Interviewer: The target is profilin, a small actin-binding protein: MSWQGYVDEQLVGTGNITAAVIIGAADGSTWATSKNWTLKGGEGAGIVALYKNPADSFAKGITAGGVKYMAIKADDRSIYGKKGATGIVVVKTTQCIIIGYYDETKQPGNAAVVCEKLGDYLIENGY

The starting design is an 88-residue minibinder: DAKRFLVKFARELQKALESGNIEKVIRVMERYFKIAEESEEGSDEAFEEFLDVMESFMEFFFPKFTPREQRELMEVYRYLKRKRRRRR

Computed backbone of the complex, before any changes:
């Protein structure tokens, strides 16, 4: 399955994610992105940088799509952010970082489960 | 000040979650509610933000709790929400 296939089918296609991006863990370059939502310049690298000290996310927030989210969880694997009824789920694998955006029509916990499940699959397959 | 209070609250909730002990999560919620209630940082705006952090935490992590833990968290949440309203 292609990287775009993961975004379109395993993230957005589940009905639990509104939009998604997969970036490379080394430099934050976009590997695949859903339509009508994307990271702005520098945001991919900014997310990669948060993983140098994930706890910084609580003080700095997580910026994606031009929006700054408040951190609710931040560790070496996962960073969850929220702003009102919307939010972001960020999951780091060996080679990439999954970023799922959910709008007010979705359940944050279900969005997190979907992103974490794909993260597990990618890690198991060497990614 | 209020931002630092909420950041500490969110961090302490994460630590309590990692312990696997729901009672520790509840104690963190209650401790930070009491701090907010007793300080000048306990303005109406600060209480709304405190509740928003609690709600966000529950929304993200509710599926990971057992039915018993879910009921305990909902009881604490409802209690604290009612107590905030009595201040006004």
């Amino acid at each position: 399955m292609s990287w775009q296939g993961y975004v379109d089918e395993q993230l957005v296609g589940t009905g639990n994610i509104t939009a998604a991006v997969i970036i490379g863990a080394a430099d934050g370059s976009t590997w695949a992105t859903s339509k009508n939502w994307t990271l702005k310049g520098g945001e991919g690298a900014g997310i990669v940088a948060l993983y140098k000290n994930p706890a910084d996310s609580f003080a700095k927030g997580i910026t994606a799509g031009g929006v700054k989210y408040m951190a609710i969880k931040a560790d070496d694997r996962s960073i969850y952010g929220k702003k009102g009824a919307t939010g972001i789920v960020v999951v780091k694998t060996t080679q990439c970082i999954i970023i799922g955006y959910y709008d007010e029509t979705k359940q944050p916990g279900n969005a997190a489960v979907v992103c974490e499940k794909l993260g597990d699959y990618l890690i198991e397959n060497g990614y | 000040d209020a931002k630092r209070f909420l950041v500490k609250f969110a961090r302490e909730l994460q630590k309590a979650l990692e312990s696997g002990n729901i009672e520790k999560v509840i104690r963190v919620m209650e401790r930070y509610f009491k701090i907010a209630e007793e300080s000048e940082e306990g303005s109406d705006e600060a209480f709304e933000e405190f509740l928003d952090v609690m709600e966000s935490f529950m929304e993200f992590f509710f599926p990971k709790f057992t039915p018993r833990e879910q009921r305990e968290l909902m009881e604490v949440y409802r209690y604290l929400k009612r107590k905030r309203r009595r201040r006004r």

How does it sit?

Designer: It uses its first and third helices. On the first, Val7, Ala10, Arg11 and Gln14 gather around profilin's Phe58. On the third, Val53, Ser56, Phe60 and Phe61 lie across profilin's strands, which present Met70, Ile72, Lys73 and Tyr80, while Glu59 pairs with the target's Lys82. Every structure and effect on binding here is a computational prediction, not a measurement.

Interviewer: The first round combines Glu18Val and Phe61Leu. Is that neutral for binding?

Designer: No, it is predicted to be very detrimental. Glu18 sits near profilin's like-charged Asp75, and Phe61 rests against the target's Lys73 and Tyr80. Valine would remove a repulsion and leucine would shrink a hydrophobic contact, but the variant cannot be placed reliably, so the cause is unclear.

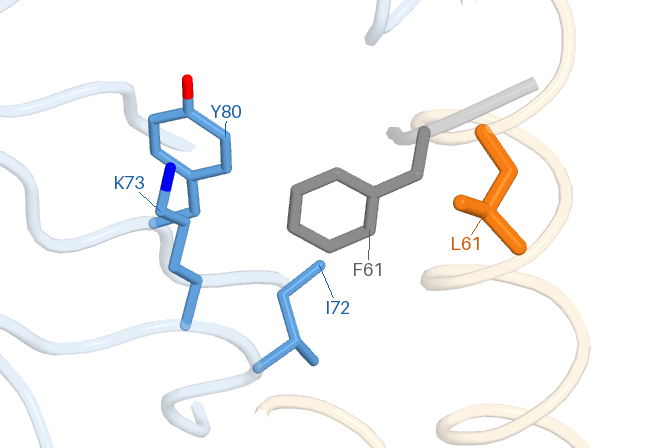
Phe61Leu beside profilin's Ile72, Lys73 and Tyr80, with the old side chain gray, the new one orange and target residues blue. Dashes in these pictures mark polar contacts in a single prediction; some don't hold up in repeat predictions, and the text doesn't count them.

Interviewer: Should I prioritize Phe5Leu when choosing binders to make?

Designer: Yes, predicted binding rises, and this becomes the working design. Neither residue at this first-helix position stays in contact with profilin, so the contacts don't explain the gain.

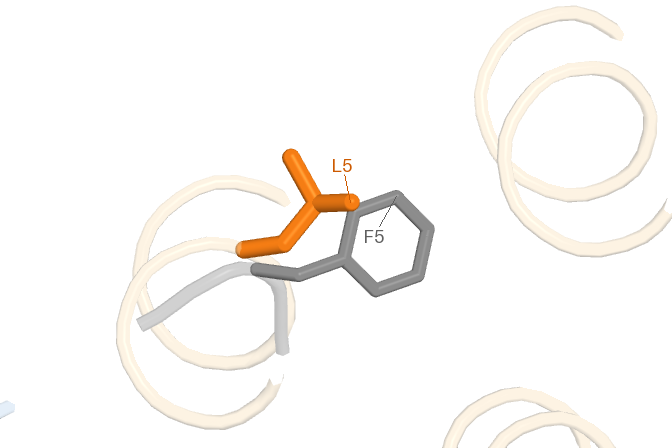
Phe5Leu, with no target residue near enough to draw.

Interviewer: Where does Glu59Tyr with Phe61Gln stand against the working design?

Designer: Far behind in predicted binding. Glu59 lies against profilin's Pro108 and shares a backbone hydrogen bond with its Gly109, while Phe61 covers its Lys73 and Tyr80. No dependable pose emerges. Losing the acid or turning a hydrophobic contact polar could each be costly.

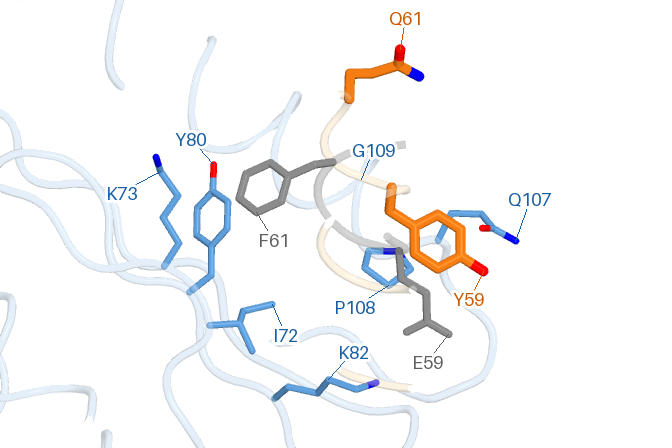
Glu59Tyr and Phe61Gln near profilin's Lys73, Tyr80, Lys82, Pro108 and Gly109.

Interviewer: Is the binder improved by Phe60Leu with Phe61Leu?

Designer: It appears not; predicted binding worsens sharply. Phe60 fills a largely hydrophobic patch formed by profilin's Ile72, Tyr80, Gly81, Tyr102 and Pro108, with Phe61 alongside. With both rings gone, the binder's placement is uncertain. This version of the design may depend on their bulk.

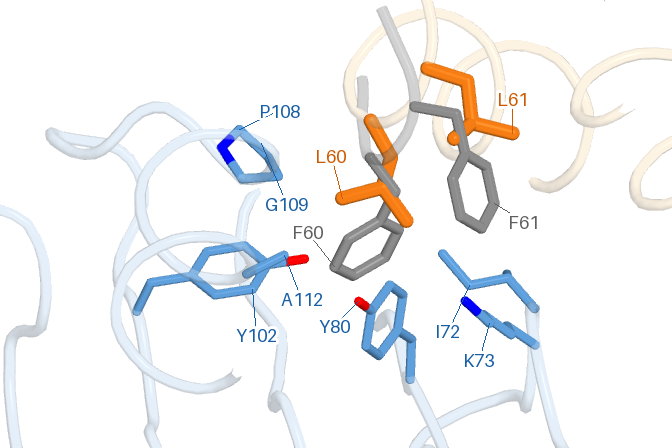
Phe60Leu and Phe61Leu by profilin's Ile72, Lys73, Tyr80, Tyr102 and Pro108.

Interviewer: Rank Arg11Gln plus Phe60Met against the working design. Which binds more strongly?

Designer: The working design, by prediction. Glutamine shortens the side chain lying against profilin's Phe58, and methionine puts a flexible chain in place of the ring by its Ile72 and Tyr80. Either might loosen the fit, but the pose is too doubtful to tell.

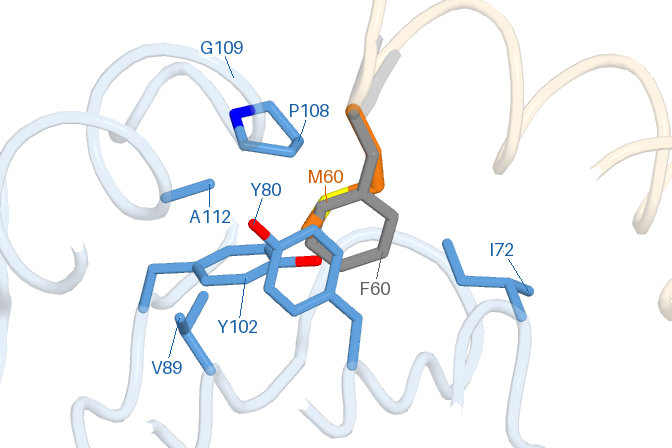
Phe60Met among profilin's Ile72, Tyr80, Tyr102 and Pro108.

Interviewer: Following Gln14Ile and Phe60Tyr, how does the binder compare?

Designer: It is predicted to bind much worse, with no trustworthy pose. Gln14 hydrogen-bonds to the backbone of profilin's Ala74, which isoleucine's side chain cannot do. Tyrosine also brings a hydroxyl into the hydrophobic patch around the binder's position 60. Both are plausible costs.

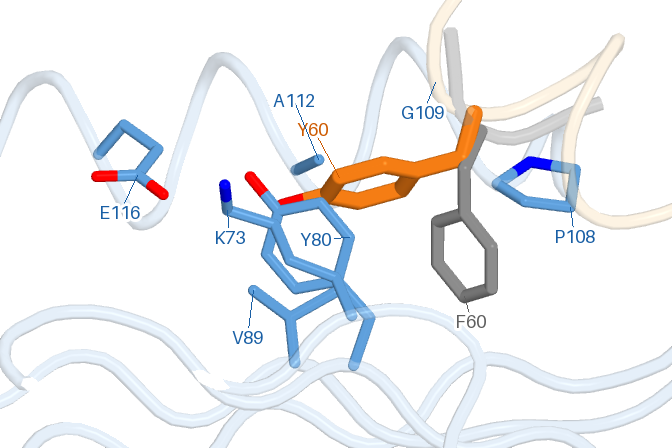
Phe60Tyr laid onto the earlier design's pose, near profilin's Tyr80, Val89, Pro108 and Ala112.

Interviewer: Are Ala10Phe and Arg11Trp together a neutral change?

Designer: No, they are expected to do heavy damage. Both original residues touch profilin's Phe58, and the variant finds no settled position. Two big rings may crowd a surface already carrying a ring of its own.

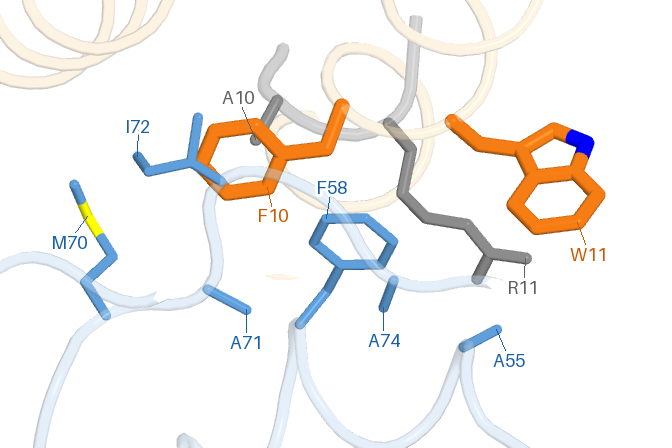
Ala10Phe and Arg11Trp near profilin's Ala55, Phe58 and Ile72.

Interviewer: Does Ala10Leu with Gln14Asn deserve priority?

Designer: Yes, predicted binding rises greatly, and the pair joins the working design. Leu10 keeps alanine's contact with profilin's Phe58 and also reaches its Ile72. Asn14 gives up contact with the target's Lys73 but hydrogen-bonds to the backbone of Ile72 as well as Ala74. Nearby, the binder's Val7 now meets profilin's Ala59, and Arg11 hydrogen-bonds to the backbone of its Ala55. Leucine probably fills spare room while the shorter amide suits the strand's edge, though their contributions can't be separated.

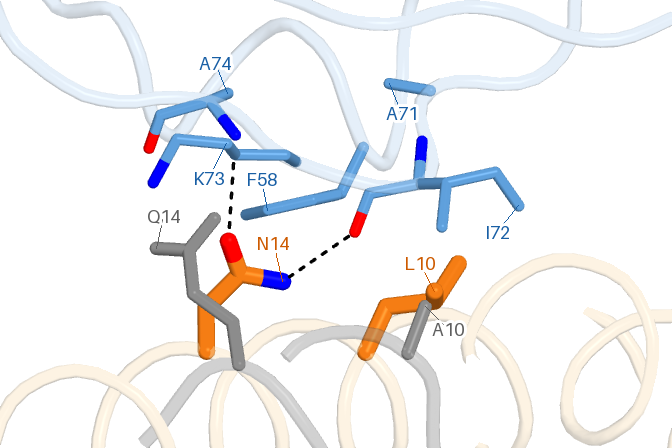
Gln14Asn and Ala10Leu against profilin's Phe58, Ile72, Lys73 and Ala74.

Interviewer: Where does Val7Ile plus Asn14Val stand?

Designer: Far behind the working design in the predictions, and without a credible pose. Isoleucine adds bulk where Val7 meets profilin's Phe58 and Ala59. Valine cannot make Asn14's hydrogen bonds to the target's backbone, which I suspect matters, although the edits come together.

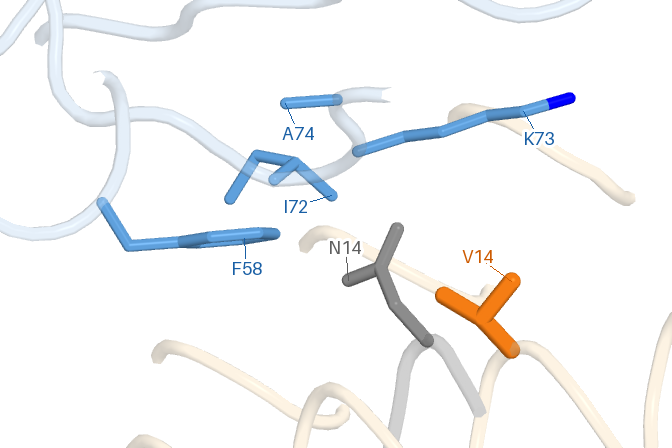
Asn14Val beside profilin's Phe58, Ile72, Lys73 and Ala74.

Interviewer: Do Phe57Asp and Phe61Tyr improve the binder?

Designer: Apparently not; predicted binding falls a long way. Asp57 still touches profilin's Ile72, but sets a charge against a hydrophobic side chain. Tyr61 loses the target's Tyr80 and only grazes its Lys73. Some contacts appear, including a salt bridge from the binder's Glu18 to that lysine, yet Val7, Leu10 and Arg11 all lose interactions. That suggests a shift which weakens the first helix's hold.

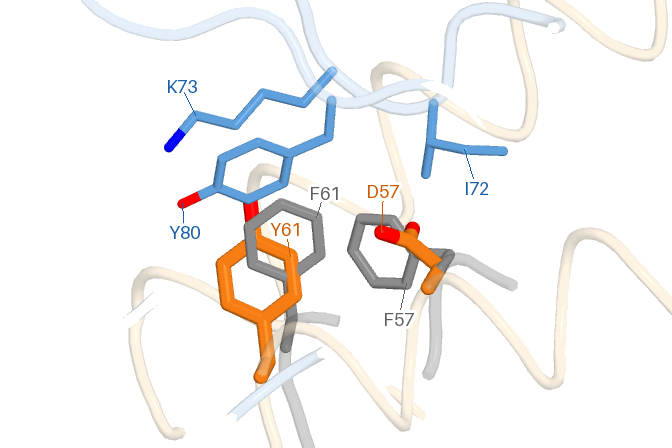
Phe61Tyr and Phe57Asp near profilin's Ile72, Lys73 and Tyr80.

Interviewer: Now rank Phe60Leu with Phe61Leu against the present working design.

Designer: The variant is predicted to be stronger, so both edits are carried forward. Leu60 drops the contact with profilin's Lys82 but keeps its Ile72, Tyr80, Tyr102 and Pro108, and Leu61 keeps its Lys73 and Tyr80. The binder's Leu17 now reaches the target's Lys73, and Pro63 its Val113. This same pair fares badly in round four, before Leu10 and Asn14 are present. Perhaps, with the first helix better anchored, smaller side chains let the binder settle closer.

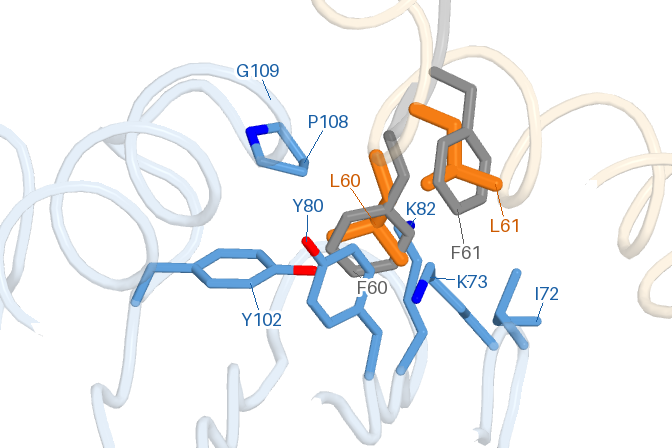
Phe60Leu and Phe61Leu against profilin's Ile72, Lys73, Tyr80, Tyr102 and Pro108.

Interviewer: How does binding compare after Ser56Ala and Pro63His?

Designer: It is predicted to be comparable, so the working design stays. Ala56 touches profilin's Ile72 and Lys82 just as serine does, suggesting the hydroxyl is dispensable. His63 keeps the target's Val113 but leaves its Gly109.

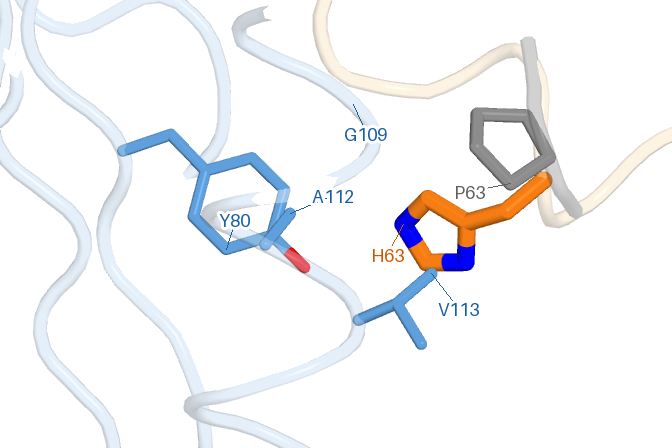
Pro63His near profilin's Tyr80, Gly109, Ala112 and Val113.

Interviewer: Is Asn14His alone neutral?

Designer: No, the prediction is a severe loss, and the pose becomes uncertain. Histidine can form hydrogen bonds, but its ring probably cannot match the amide's fit to the backbone of profilin's Ile72 and Ala74.

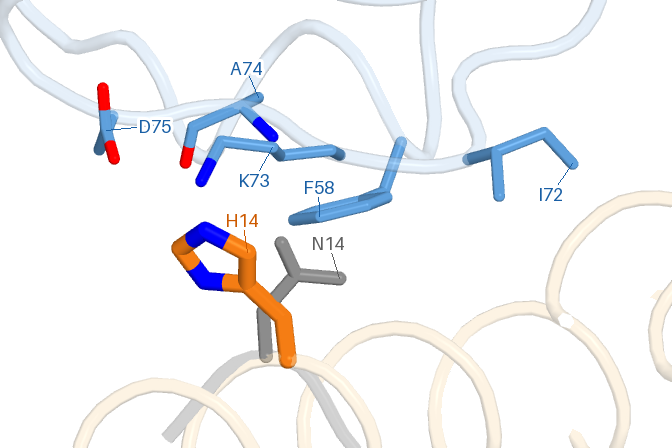
Asn14His by profilin's Phe58, Ile72, Ala74 and Asp75.

Interviewer: Should I prioritize Asn14Lys?

Designer: No, expected binding drops steeply, with no reliable placement. Lysine is long and charged, and its side chain only donates hydrogen bonds, whereas an amide both donates and accepts. That likely suits profilin's exposed backbone poorly, even with the target's acidic Asp75 nearby.

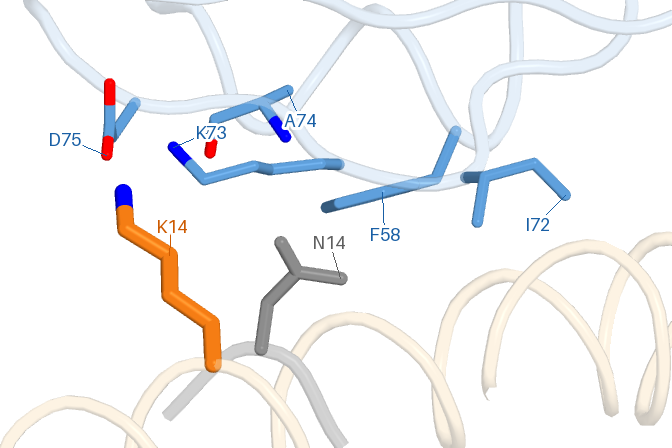
Asn14Lys laid onto the earlier design's pose, near profilin's Phe58, Ile72, Ala74 and Asp75.

Interviewer: Where does Leu17Met with Phe57Ala stand?

Designer: Behind the working design in predicted binding. Met17 doesn't maintain leucine's contact with profilin's Lys73, and Ala57 scarcely reaches its Ile72. The binder's Glu59, Leu60 and Leu61 also lose contacts, and its Lys3 approaches the target's like-charged Lys68. The original pair may help seat the neighboring residues.

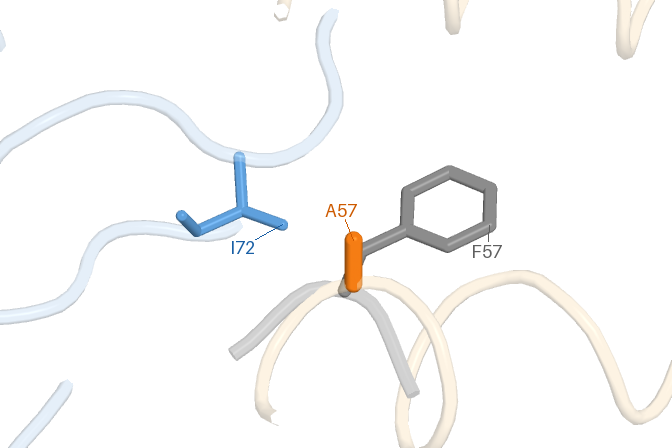
Phe57Ala next to profilin's Ile72.

Interviewer: Is the binder improved by Val7Ala and Glu18Lys?

Designer: It seems not; modelled binding worsens. Ala7 keeps profilin's Phe58 but loses its Ala59. Lys18 removes the repulsion with the target's Asp75, yet makes no lasting contact of its own. The lost packing may outweigh any relief of charge.

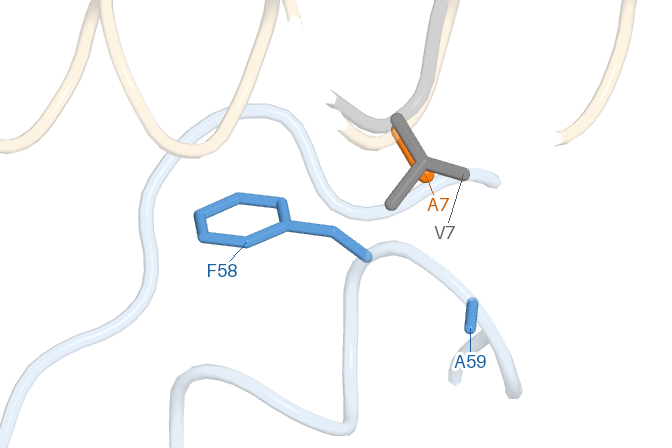
Val7Ala beside profilin's Phe58 and Ala59.

Interviewer: Which binds more strongly, Leu10Arg with Leu60Arg or the working design?

Designer: The working design, by a wide predicted margin. Leu10 lies against profilin's Phe58 and Ile72, and Leu60 in the patch around its Tyr80. The variant has no convincing pose, probably because burying charges on these hydrophobic surfaces is costly.

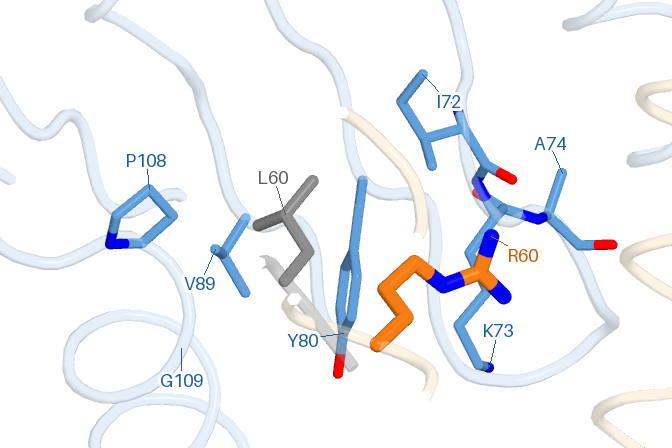
Leu60Arg laid onto the earlier design's pose, near profilin's Ile72, Lys73, Tyr80 and Pro108.

Interviewer: So which design is best overall?

Designer: The one carrying Phe5Leu, Ala10Leu, Gln14Asn, Phe60Leu and Phe61Leu. It is predicted to bind far better than the start, with a confidently modelled interface.

Its sequence is: DAKRLLVKFLRELNKALESGNIEKVIRVMERYFKIAEESEEGSDEAFEEFLDVMESFMELLFPKFTPREQRELMEVYRYLKRKRRRRR

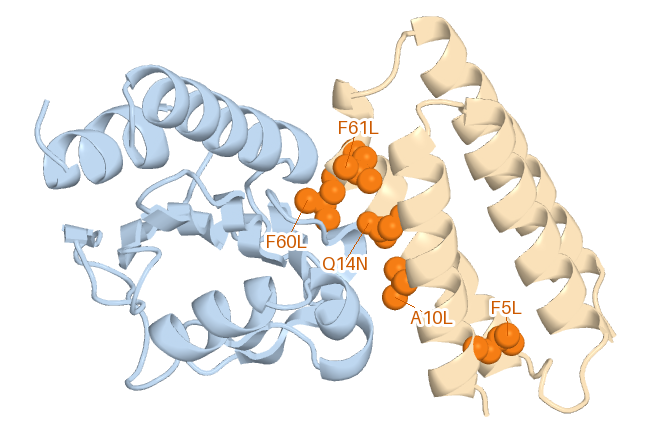
The final complex, with profilin pale blue, the binder pale orange and side chains that differ from the start as orange spheres.

Interviewer: What does profilin want from a binder?

Designer: The predictions favor hydrophobic cover for its Phe58, Ile72 and Tyr80, beside a small amide that meets its backbone. On the binder's first helix, that means Val7 and Leu10 around the target's Phe58, Leu17 against its Lys73, and above all Asn14 bonding to its Ile72 and Ala74.

On the third helix, they favor Phe57 over profilin's Ile72 and keeping Glu59 by its Lys82 and Gly109. Leucines at binder positions 60 and 61 are preferred, but only in the design already carrying Leu10 and Asn14. Positions 56 and 63 look more tolerant.

They argue against histidine or lysine at binder position 14. Less firmly, since the evidence comes from paired edits, they disfavor hydrophobic residues there, big rings at 10 and 11, alanine at 7 or 57, and charged or polar side chains at 10, 57, 60 and 61.